Mutating a nanobody against an archaeal ABM domain-containing protein

A tryptophan on one helix is the landmark of this site on the target, an ABM domain-containing protein from Archaea. The site also takes in hydrophobic strand residues, a loop rich in glycine and proline, and several charged side chains. Every structure here is computed, and the effect of each mutation is inferred from a predicted complex rather than measured.

Target sequence: MNSVKDSLWLETVVCSARKGVDARLERMLEARQEMRRRTEGCVRAWVSRSMDGQPMFLLQAIYEDQESWHRSAKRVADELDSRDGGIETLLGGPPLVGIFSLDPSNLDLGKA

Starting nanobody (VHH): EVQLQESGGGLVQAGGSLRLSCAASGSISDFLQIGWYRQAPGKQREVVAVITLDGTKWYVDSVKGRFTISRDNAKNTVYLQMNSLKPEDTAVYYCNVKILSSSGESEWGKGTLVTVSS

Predicted complex (target, then binder):
Amino acid sequence: MNSVKDSLWLETVVCSARKGVDARLERMLEARQEMRRRTEGCVRAWVSRSMDGQPMFLLQAIYEDQESWHRSAKRVADELDSRDGGIETLLGGPPLVGIFSLDPSNLDLGKA
Amino acid sequence: EVQLQESGGGLVQAGGSLRLSCAASGSISDFLQIGWYRQAPGKQREVVAVITLDGTKWYVDSVKGRFTISRDNAKNTVYLQMNSLKPEDTAVYYCNVKILSSSGESEWGKGTLVTVSS
Repeated sequence: MNSVKDSLWLETVVCSARKGVDARLERMLEARQEMRRRTEGCVRAWVSRSMDGQPMFLLQAIYEDQESWHRSAKRVADELDSRDGGIETLLGGPPLVGIFSLDPSNLDLGKA
Repeated sequence: EVQLQESGGGLVQAGGSLRLSCAASGSISDFLQIGWYRQAPGKQREVVAVITLDGTKWYVDSVKGRFTISRDNAKNTVYLQMNSLKPEDTAVYYCNVKILSSSGESEWGKGTLVTVSS
């Protein structure tokens, strides 16, 4: 029985779009998550849209460790923001960012 | 813990520029979020600009196009470049860094005063 904590790293970001740009923001967020998915050490990454009609999005990504989280963040910063101008002008407020431990037993990592 | 010290404030004429610096006593390379906030006399502290680890930035509408947040991880320093300053930008400016820590609390500087005269 493994009693040592072997936690994955769960990044969670909540952000909202300015009026009229939610579809564009969603596309740019998906591009960021696609880059994360292709970066070594990122287990999964996705975007969810709010179901209550608000122009709000939930970004989540799972990393193997802290280094993998930093690698993905640096890649997004270096490669996407410079190319598409970043998402800053589309946001309706500051993003809410958190990083959490995630027990691998809560995921079926072999079933995709 | 990280201690923060703001500098670069002062008296400037409207239309002028200032660059605020926020020096950290420790590494800021593992931050979740870095922000600049300001508080005018008798008002609540408001967020001015935010930058996240992946480089996502956000600015309050009143400063968009005029202010730029940036960081230099090698110097453990965060900057706010303020151009085209207006009298309504007059406030004490604070930096805040949210880093990984057991307390989960963010760190604040002591503030630097910016006064913009017309």

Residues are numbered sequentially along each chain, with no antibody scheme. All mutations are in the binder, and each design is made from and compared with the running best, initially the starting nanobody.

1. Tyr59→Pro replaces a CDR2 ring that rests against the target's Glu88. Computed binding drops sharply, and no reliable pose emerges. Proline lacks a backbone NH and restricts the chain, so it may distort this stretch of CDR2.

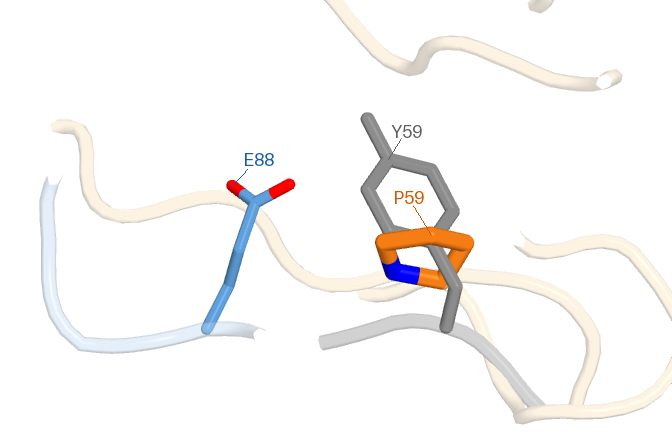
Tyr59→Pro overlaid on the earlier pose near target Glu88, with the old side chain gray, the new one orange and the target blue. Dashes in these pictures mark polar contacts in a single prediction; the discussion ignores those that don't recur across predictions.

2. Leu100→Ala trims a CDR3 side chain that touches the target's Trp9 and Trp69. Computed binding holds about level, and the running best keeps leucine. Alanine still reaches Trp69, which suggests the Trp9 contact adds little.

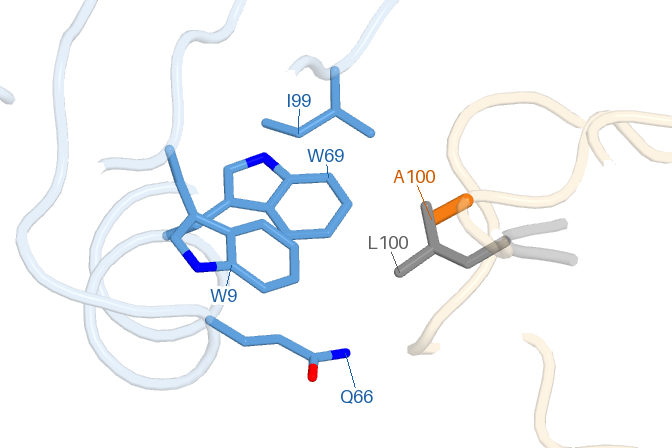
Leu100→Ala beside target Trp9, Gln66, Trp69 and Ile99.

3. Asp54→Phe changes a CDR2 residue that forms a salt bridge with the target's Arg36, lies against Ala73 and Val76, and shares a backbone hydrogen bond with Ala77. This is expected to hurt badly. The nanobody has no dependable placement, plausibly because the ring cannot pair with the arginine's charge and needs more room.

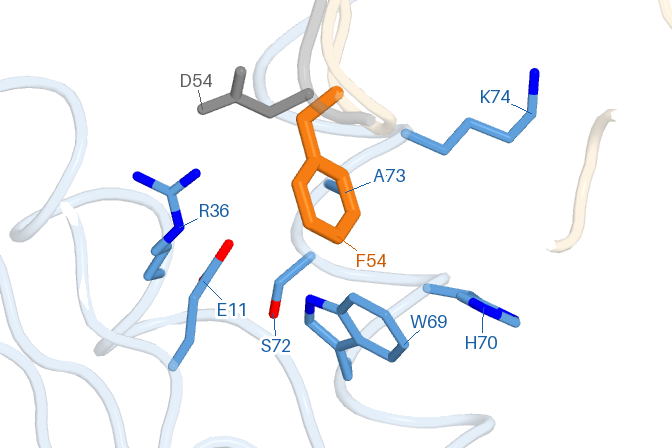
Asp54→Phe overlaid on the earlier pose, near target Glu11, Arg36, Trp69 and Ala73.

4. Lys57→Thr shortens a CDR2 side chain lying against the target's Glu88. Computed binding goes far down, leaving the pose uncertain. Losing a long, positive side chain near an acid may matter, though that contact hardly explains so large a fall.

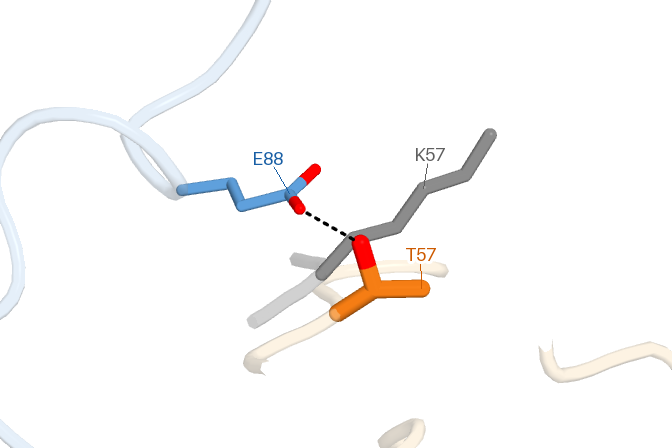
Lys57→Thr next to target Glu88.

5. This design combines Ser29→Phe and Leu32→Asn in CDR1 with Leu53→Met in CDR2. The serine grazes the target's His70, Leu32 sits on its Trp69 and Ile99, and Leu53 on its Trp69 and Ala73. Together they are expected to hurt greatly, and no convincing complex forms. A polar asparagine on a hydrophobic patch is one suspect, but the effects cannot be separated.

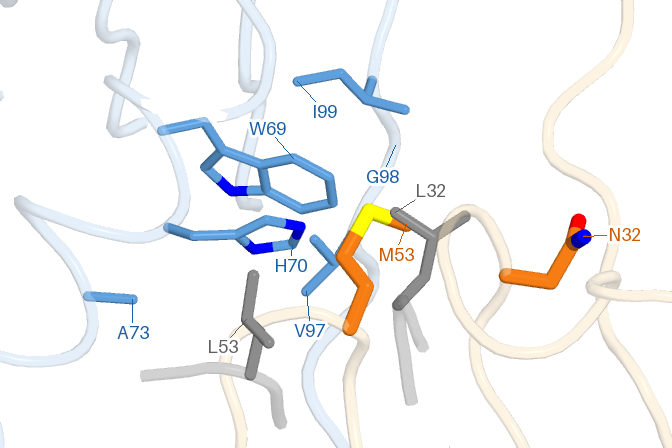
Leu53→Met and Leu32→Asn around target Trp69, Ala73, Val97 and Ile99.

6. Leu53→Phe, Asp54→Leu and Thr56→Asn all fall in CDR2. On the target, the old leucine meets Trp69 and Ala73, the aspartate pairs with Arg36, and the threonine touches Ile87. Computed binding falls steeply, with no trustworthy pose. Removing the salt bridge would fit design 3, although the other mutations may contribute.

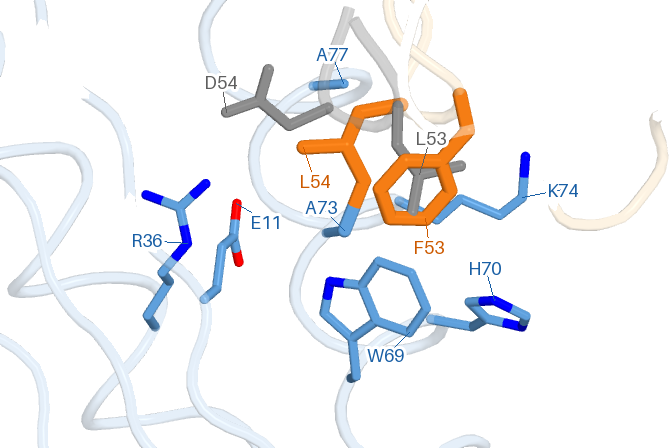
Asp54→Leu and Leu53→Phe near target Glu11, Arg36, Trp69 and Ala73.

7. Lys98→Gln neutralizes a CDR3 residue that only brushes the target's Val97. Computed binding is essentially unchanged, and the mutation is not kept. Glutamine makes no lasting target contact, so the position looks peripheral.

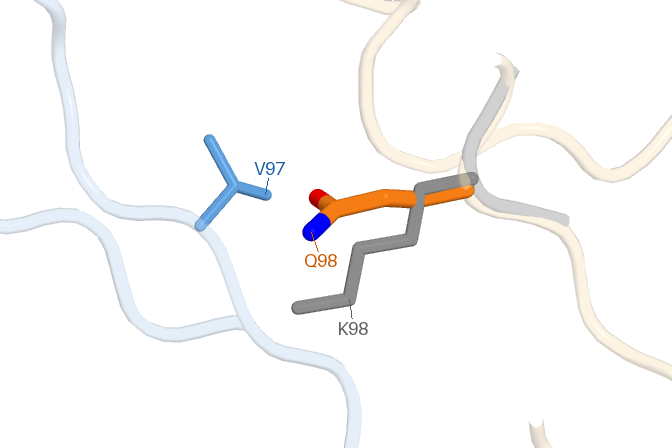
Lys98→Gln with target Val97.

8. Leu32→Met, Asp54→Met and Lys57→Asn replace, respectively, partners of the target's Trp69 and Ile99, its Arg36, and its Glu88. The set is expected to do major harm, and the pose is unresolved. Two charges that complement the target disappear at once, a likely but unisolated cause.

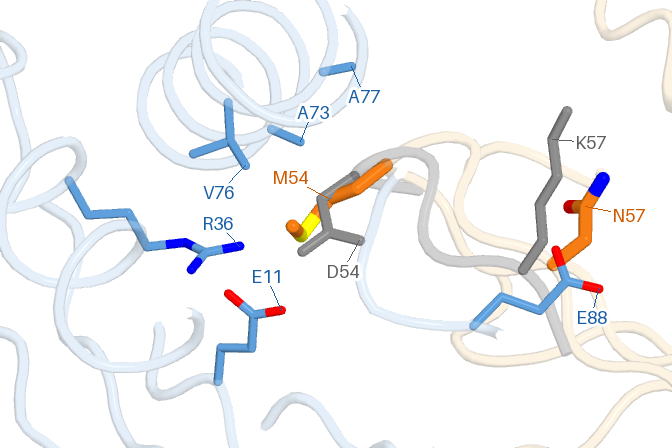
Asp54→Met and Lys57→Asn with target Arg36, Ala73, Val76 and Glu88.

9. Trp58→Ser removes a CDR2 ring that covers the target's loop residues Leu91, Gly93 and Pro94 and hydrogen bonds to the Gly93 backbone. Computed binding plunges, and the nanobody finds no clear placement. Serine is probably far too small to cover the surface that glycine and proline offer a flat ring.

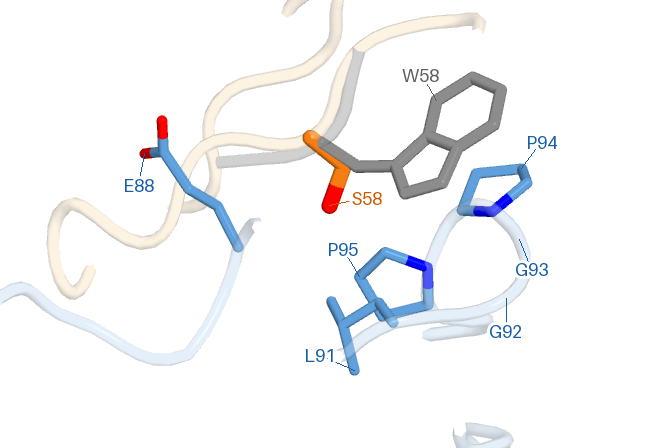
Trp58→Ser overlaid on the earlier pose, by target Leu91, Gly93 and Pro94.

10. Asp30→Asn, Thr56→Ser and Tyr59→Phe alter a CDR1 residue hydrogen bonded to the target's His70 and the CDR2 residues touching its Ile87 and Glu88. Computed binding goes down a long way. Each change is chemically modest, and without a credible pose the contacts cannot say which matters.

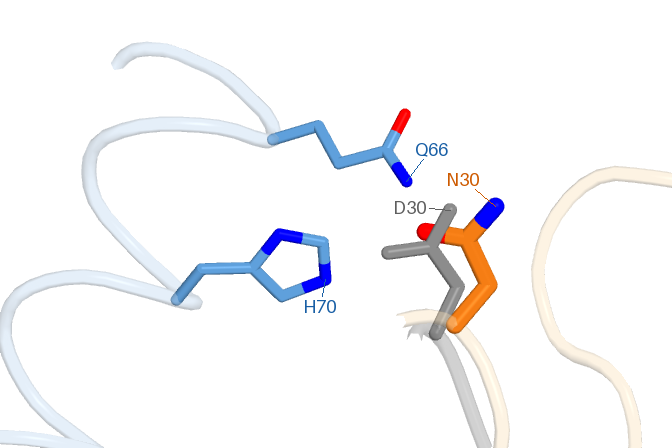
Asp30→Asn overlaid on the earlier pose, near target Gln66 and His70.

11. Tyr59→Arg puts a positive side chain where the ring leans on the target's Glu88. Computed binding goes up, and this becomes the running best. Arg59 forms a salt bridge with Glu88, so the gain probably comes from giving that acid an oppositely charged partner.

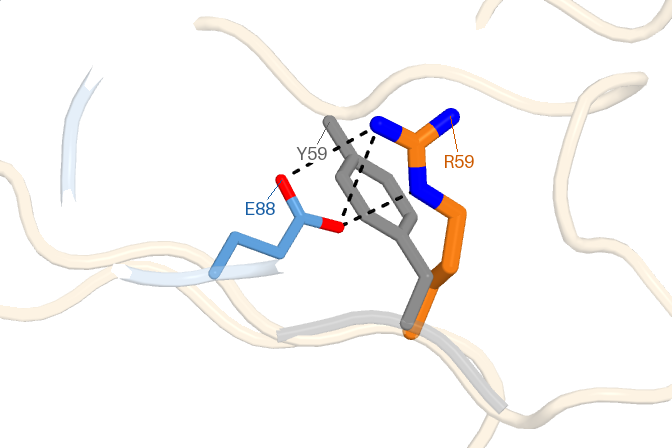
Tyr59→Arg beside target Glu88.

12. Leu32→Gly, Thr56→Ile and Lys57→Ser come together. In the running best, the leucine contacts the target's Trp69, Val97 and Ile99, the threonine meets Ile87, and the lysine skims Glu88 and Leu91. The combination is expected to hurt severely. Ile56 touches target Ile87 and Pro95, and Ser57 hydrogen bonds to Glu88, but Gly32 only grazes Val97. The binder's Asp30 also loses its bond to His70, and its Asp54 nears the like-charged target Glu11. The interface seems to shift, at a cost the new contacts do not repay.

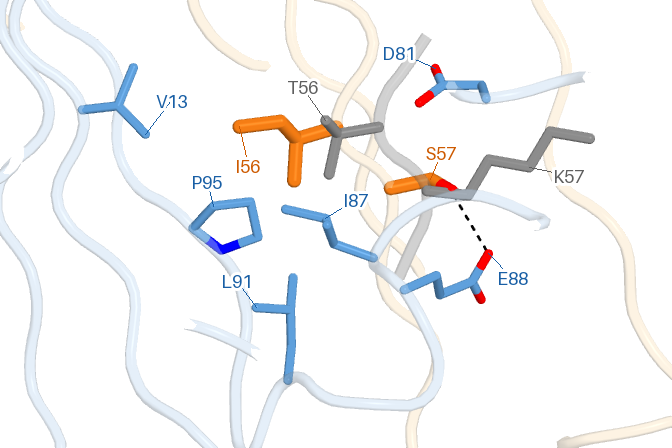
Thr56→Ile and Lys57→Ser among target Ile87, Glu88, Leu91 and Pro95.

13. Asp30→Tyr replaces an acid that now hydrogen bonds to the target's Gln66 and His70. Computed binding declines heavily. Tyrosine rests on Gln66 with neither bond, while the binder's Leu53 leaves target Ala73 and its Asp54 approaches target Glu11. Lost hydrogen bonds and charge repulsion probably both count in this background.

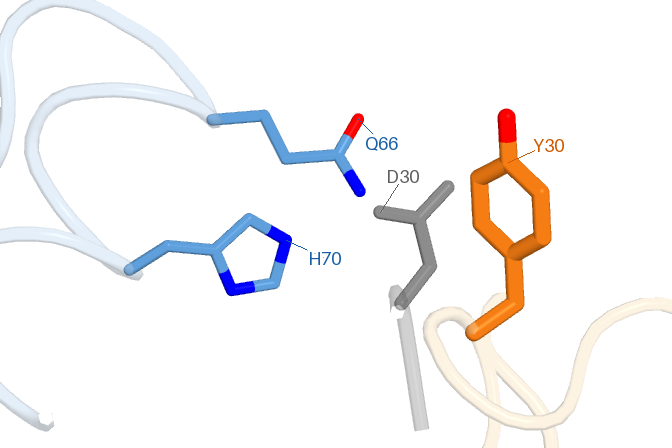
Asp30→Tyr with target Gln66 and His70.

14. Ser29→Glu, Asp30→Tyr and Leu53→Phe replace, in order, a faint contact with the target's His70, hydrogen bonds to Gln66 and His70, and packing against Trp69 and Ala73. The trio is expected to help, and all three enter the running best. Glu29 hydrogen bonds to His70, and Tyr30 lies against that histidine. Phe53 keeps leucine's partners and adds target Glu11, Val13 and Val97. The binder's Thr52 gains target Pro95 and Val97, while its Gln33 loses a bond to the Pro95 backbone. Glu29 may take over the old aspartate's role while Phe53 fills more space, which could explain why Tyr30 is tolerated here, but neither is tested alone.

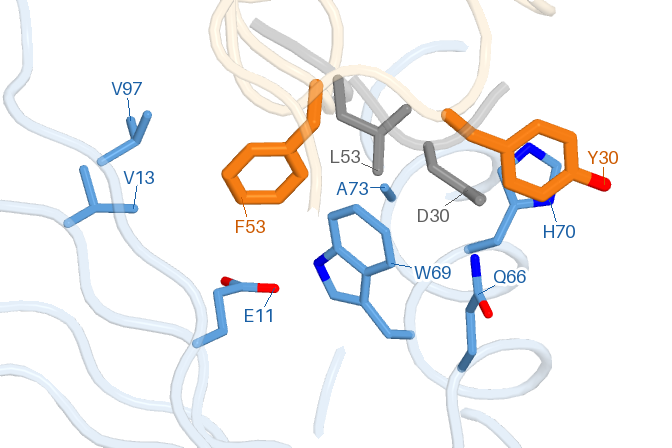
Leu53→Phe and Asp30→Tyr among target Val13, Trp69, His70, Ala73 and Val97.

15. Leu32→Ile moves the branch point of a side chain on the target's Trp69 and Ile99. There is no appreciable change in computed binding, so leucine stays. Isoleucine keeps Ile99 and trades Trp69 for Val97, apparently an even hydrophobic exchange.

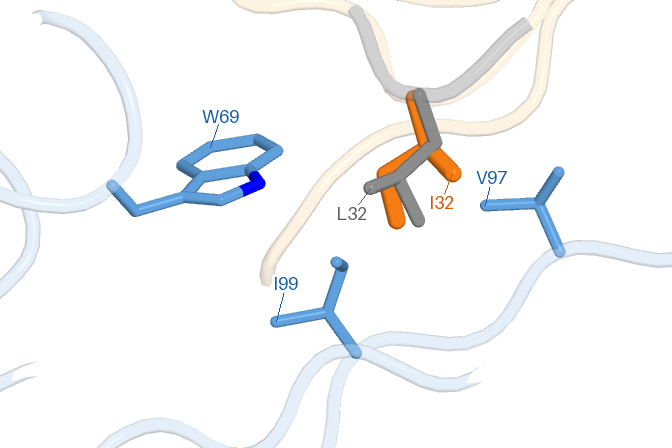
Leu32→Ile near target Trp69, Val97 and Ile99.

16. This design carries Tyr30→Thr, Asp54→Val and Leu100→Phe. On the target, the tyrosine touches His70, the aspartate Arg36 and Ala73, and the leucine Trp9, Gln66, Trp69 and Ile99. Computed binding ends up far lower. Phe100 retains most of those partners, but Thr30 has no stable contact, Val54 keeps only Ala73, and the binder's Phe53 slips off target Glu11 and Val13. The missing salt bridge is again a plausible contributor.

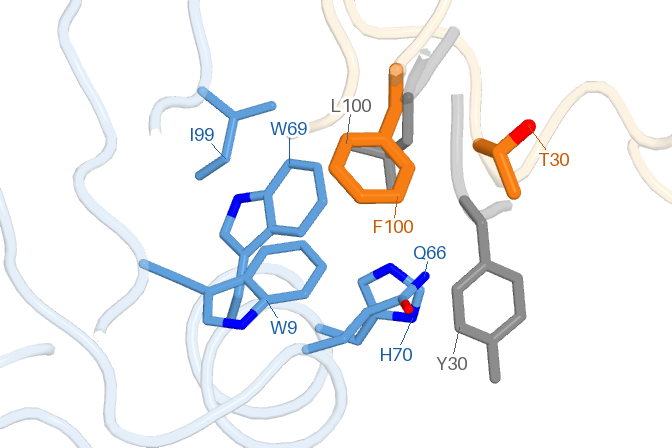
Leu100→Phe and Tyr30→Thr with target Trp9, Trp69, His70 and Ile99.

17. Gly55→Pro changes a CDR2 residue just within reach of the target's Ala77 and Asp81. Computed binding goes down. Proline settles against Ala77, but the binder's Thr52 and Phe53 lose target Pro95 and Val13, respectively, and its Asp54 moves near target Glu11. A stiffer backbone may displace these neighbours.

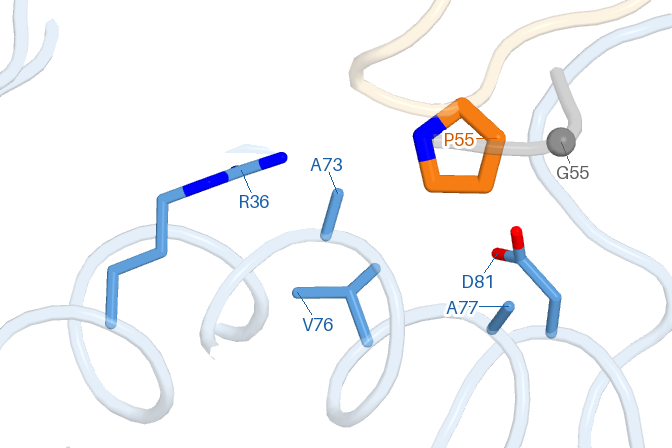
Gly55→Pro near target Val76, Ala77 and Asp81.

18. Thr52→Ile alters the CDR2 residue lying against the target's Pro95 and Val97. Computed binding rises, and the mutation is kept. The partners are unchanged, so the likely explanation is that a larger, wholly nonpolar side chain suits these hydrophobic residues better than one bearing a hydroxyl.

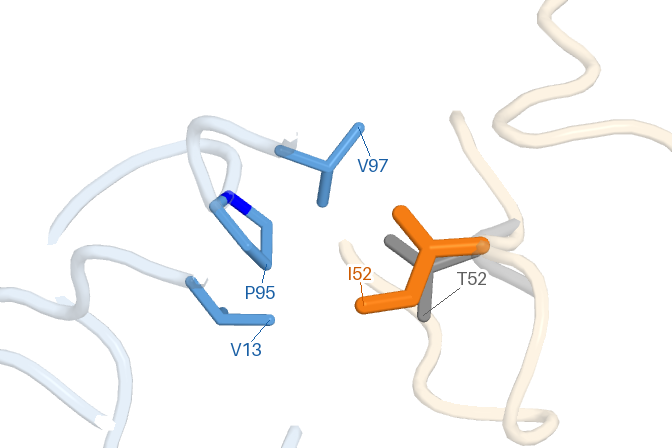
Thr52→Ile beside target Val13, Pro95 and Val97.

The overall best is design 18, carrying Ser29→Glu, Asp30→Tyr, Thr52→Ile, Leu53→Phe and Tyr59→Arg. Its computed binding is far above the starting nanobody's, and its interface is predicted with confidence.

Final sequence: EVQLQESGGGLVQAGGSLRLSCAASGSIEYFLQIGWYRQAPGKQREVVAVIIFDGTKWRVDSVKGRFTISRDNAKNTVYLQMNSLKPEDTAVYYCNVKILSSSGESEWGKGTLVTVSS

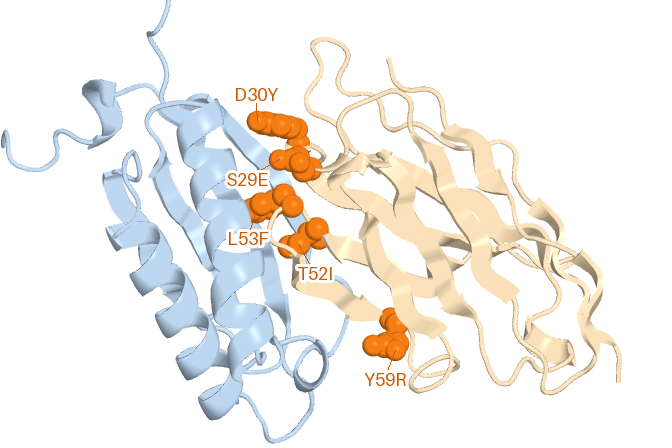
The whole final complex, with the target pale blue, the binder pale orange and side chains that differ from the start as orange spheres.

The predictions favor an interface carried mainly by CDR2. Its hydrophobic part uses Ile52 against the target's Pro95 and Val97, Phe53 between helix and strands, and the broad ring of Trp58 over the target's Leu91 to Pro94 loop. Its charged part sets Asp54 against target Arg36, and Lys57 and Arg59 beside target Glu88. In CDR1, the predictions favor leucine or isoleucine at 32, plus Glu29 and Tyr30 at target His70, a pair supported only as a set with Phe53. CDR3 looks more forgiving, accepting glutamine at 98 or alanine at 100.

The changes to avoid, according to these predictions, are proline at binder position 55 or 59, a hydrophobic replacement for Asp54, a short neutral residue at 57, a small one at 58, and Tyr30 introduced on its own. Several poorer designs also bring the binder's Asp54 close to the target's Glu11, so that pairing of like charges is worth checking in any new model.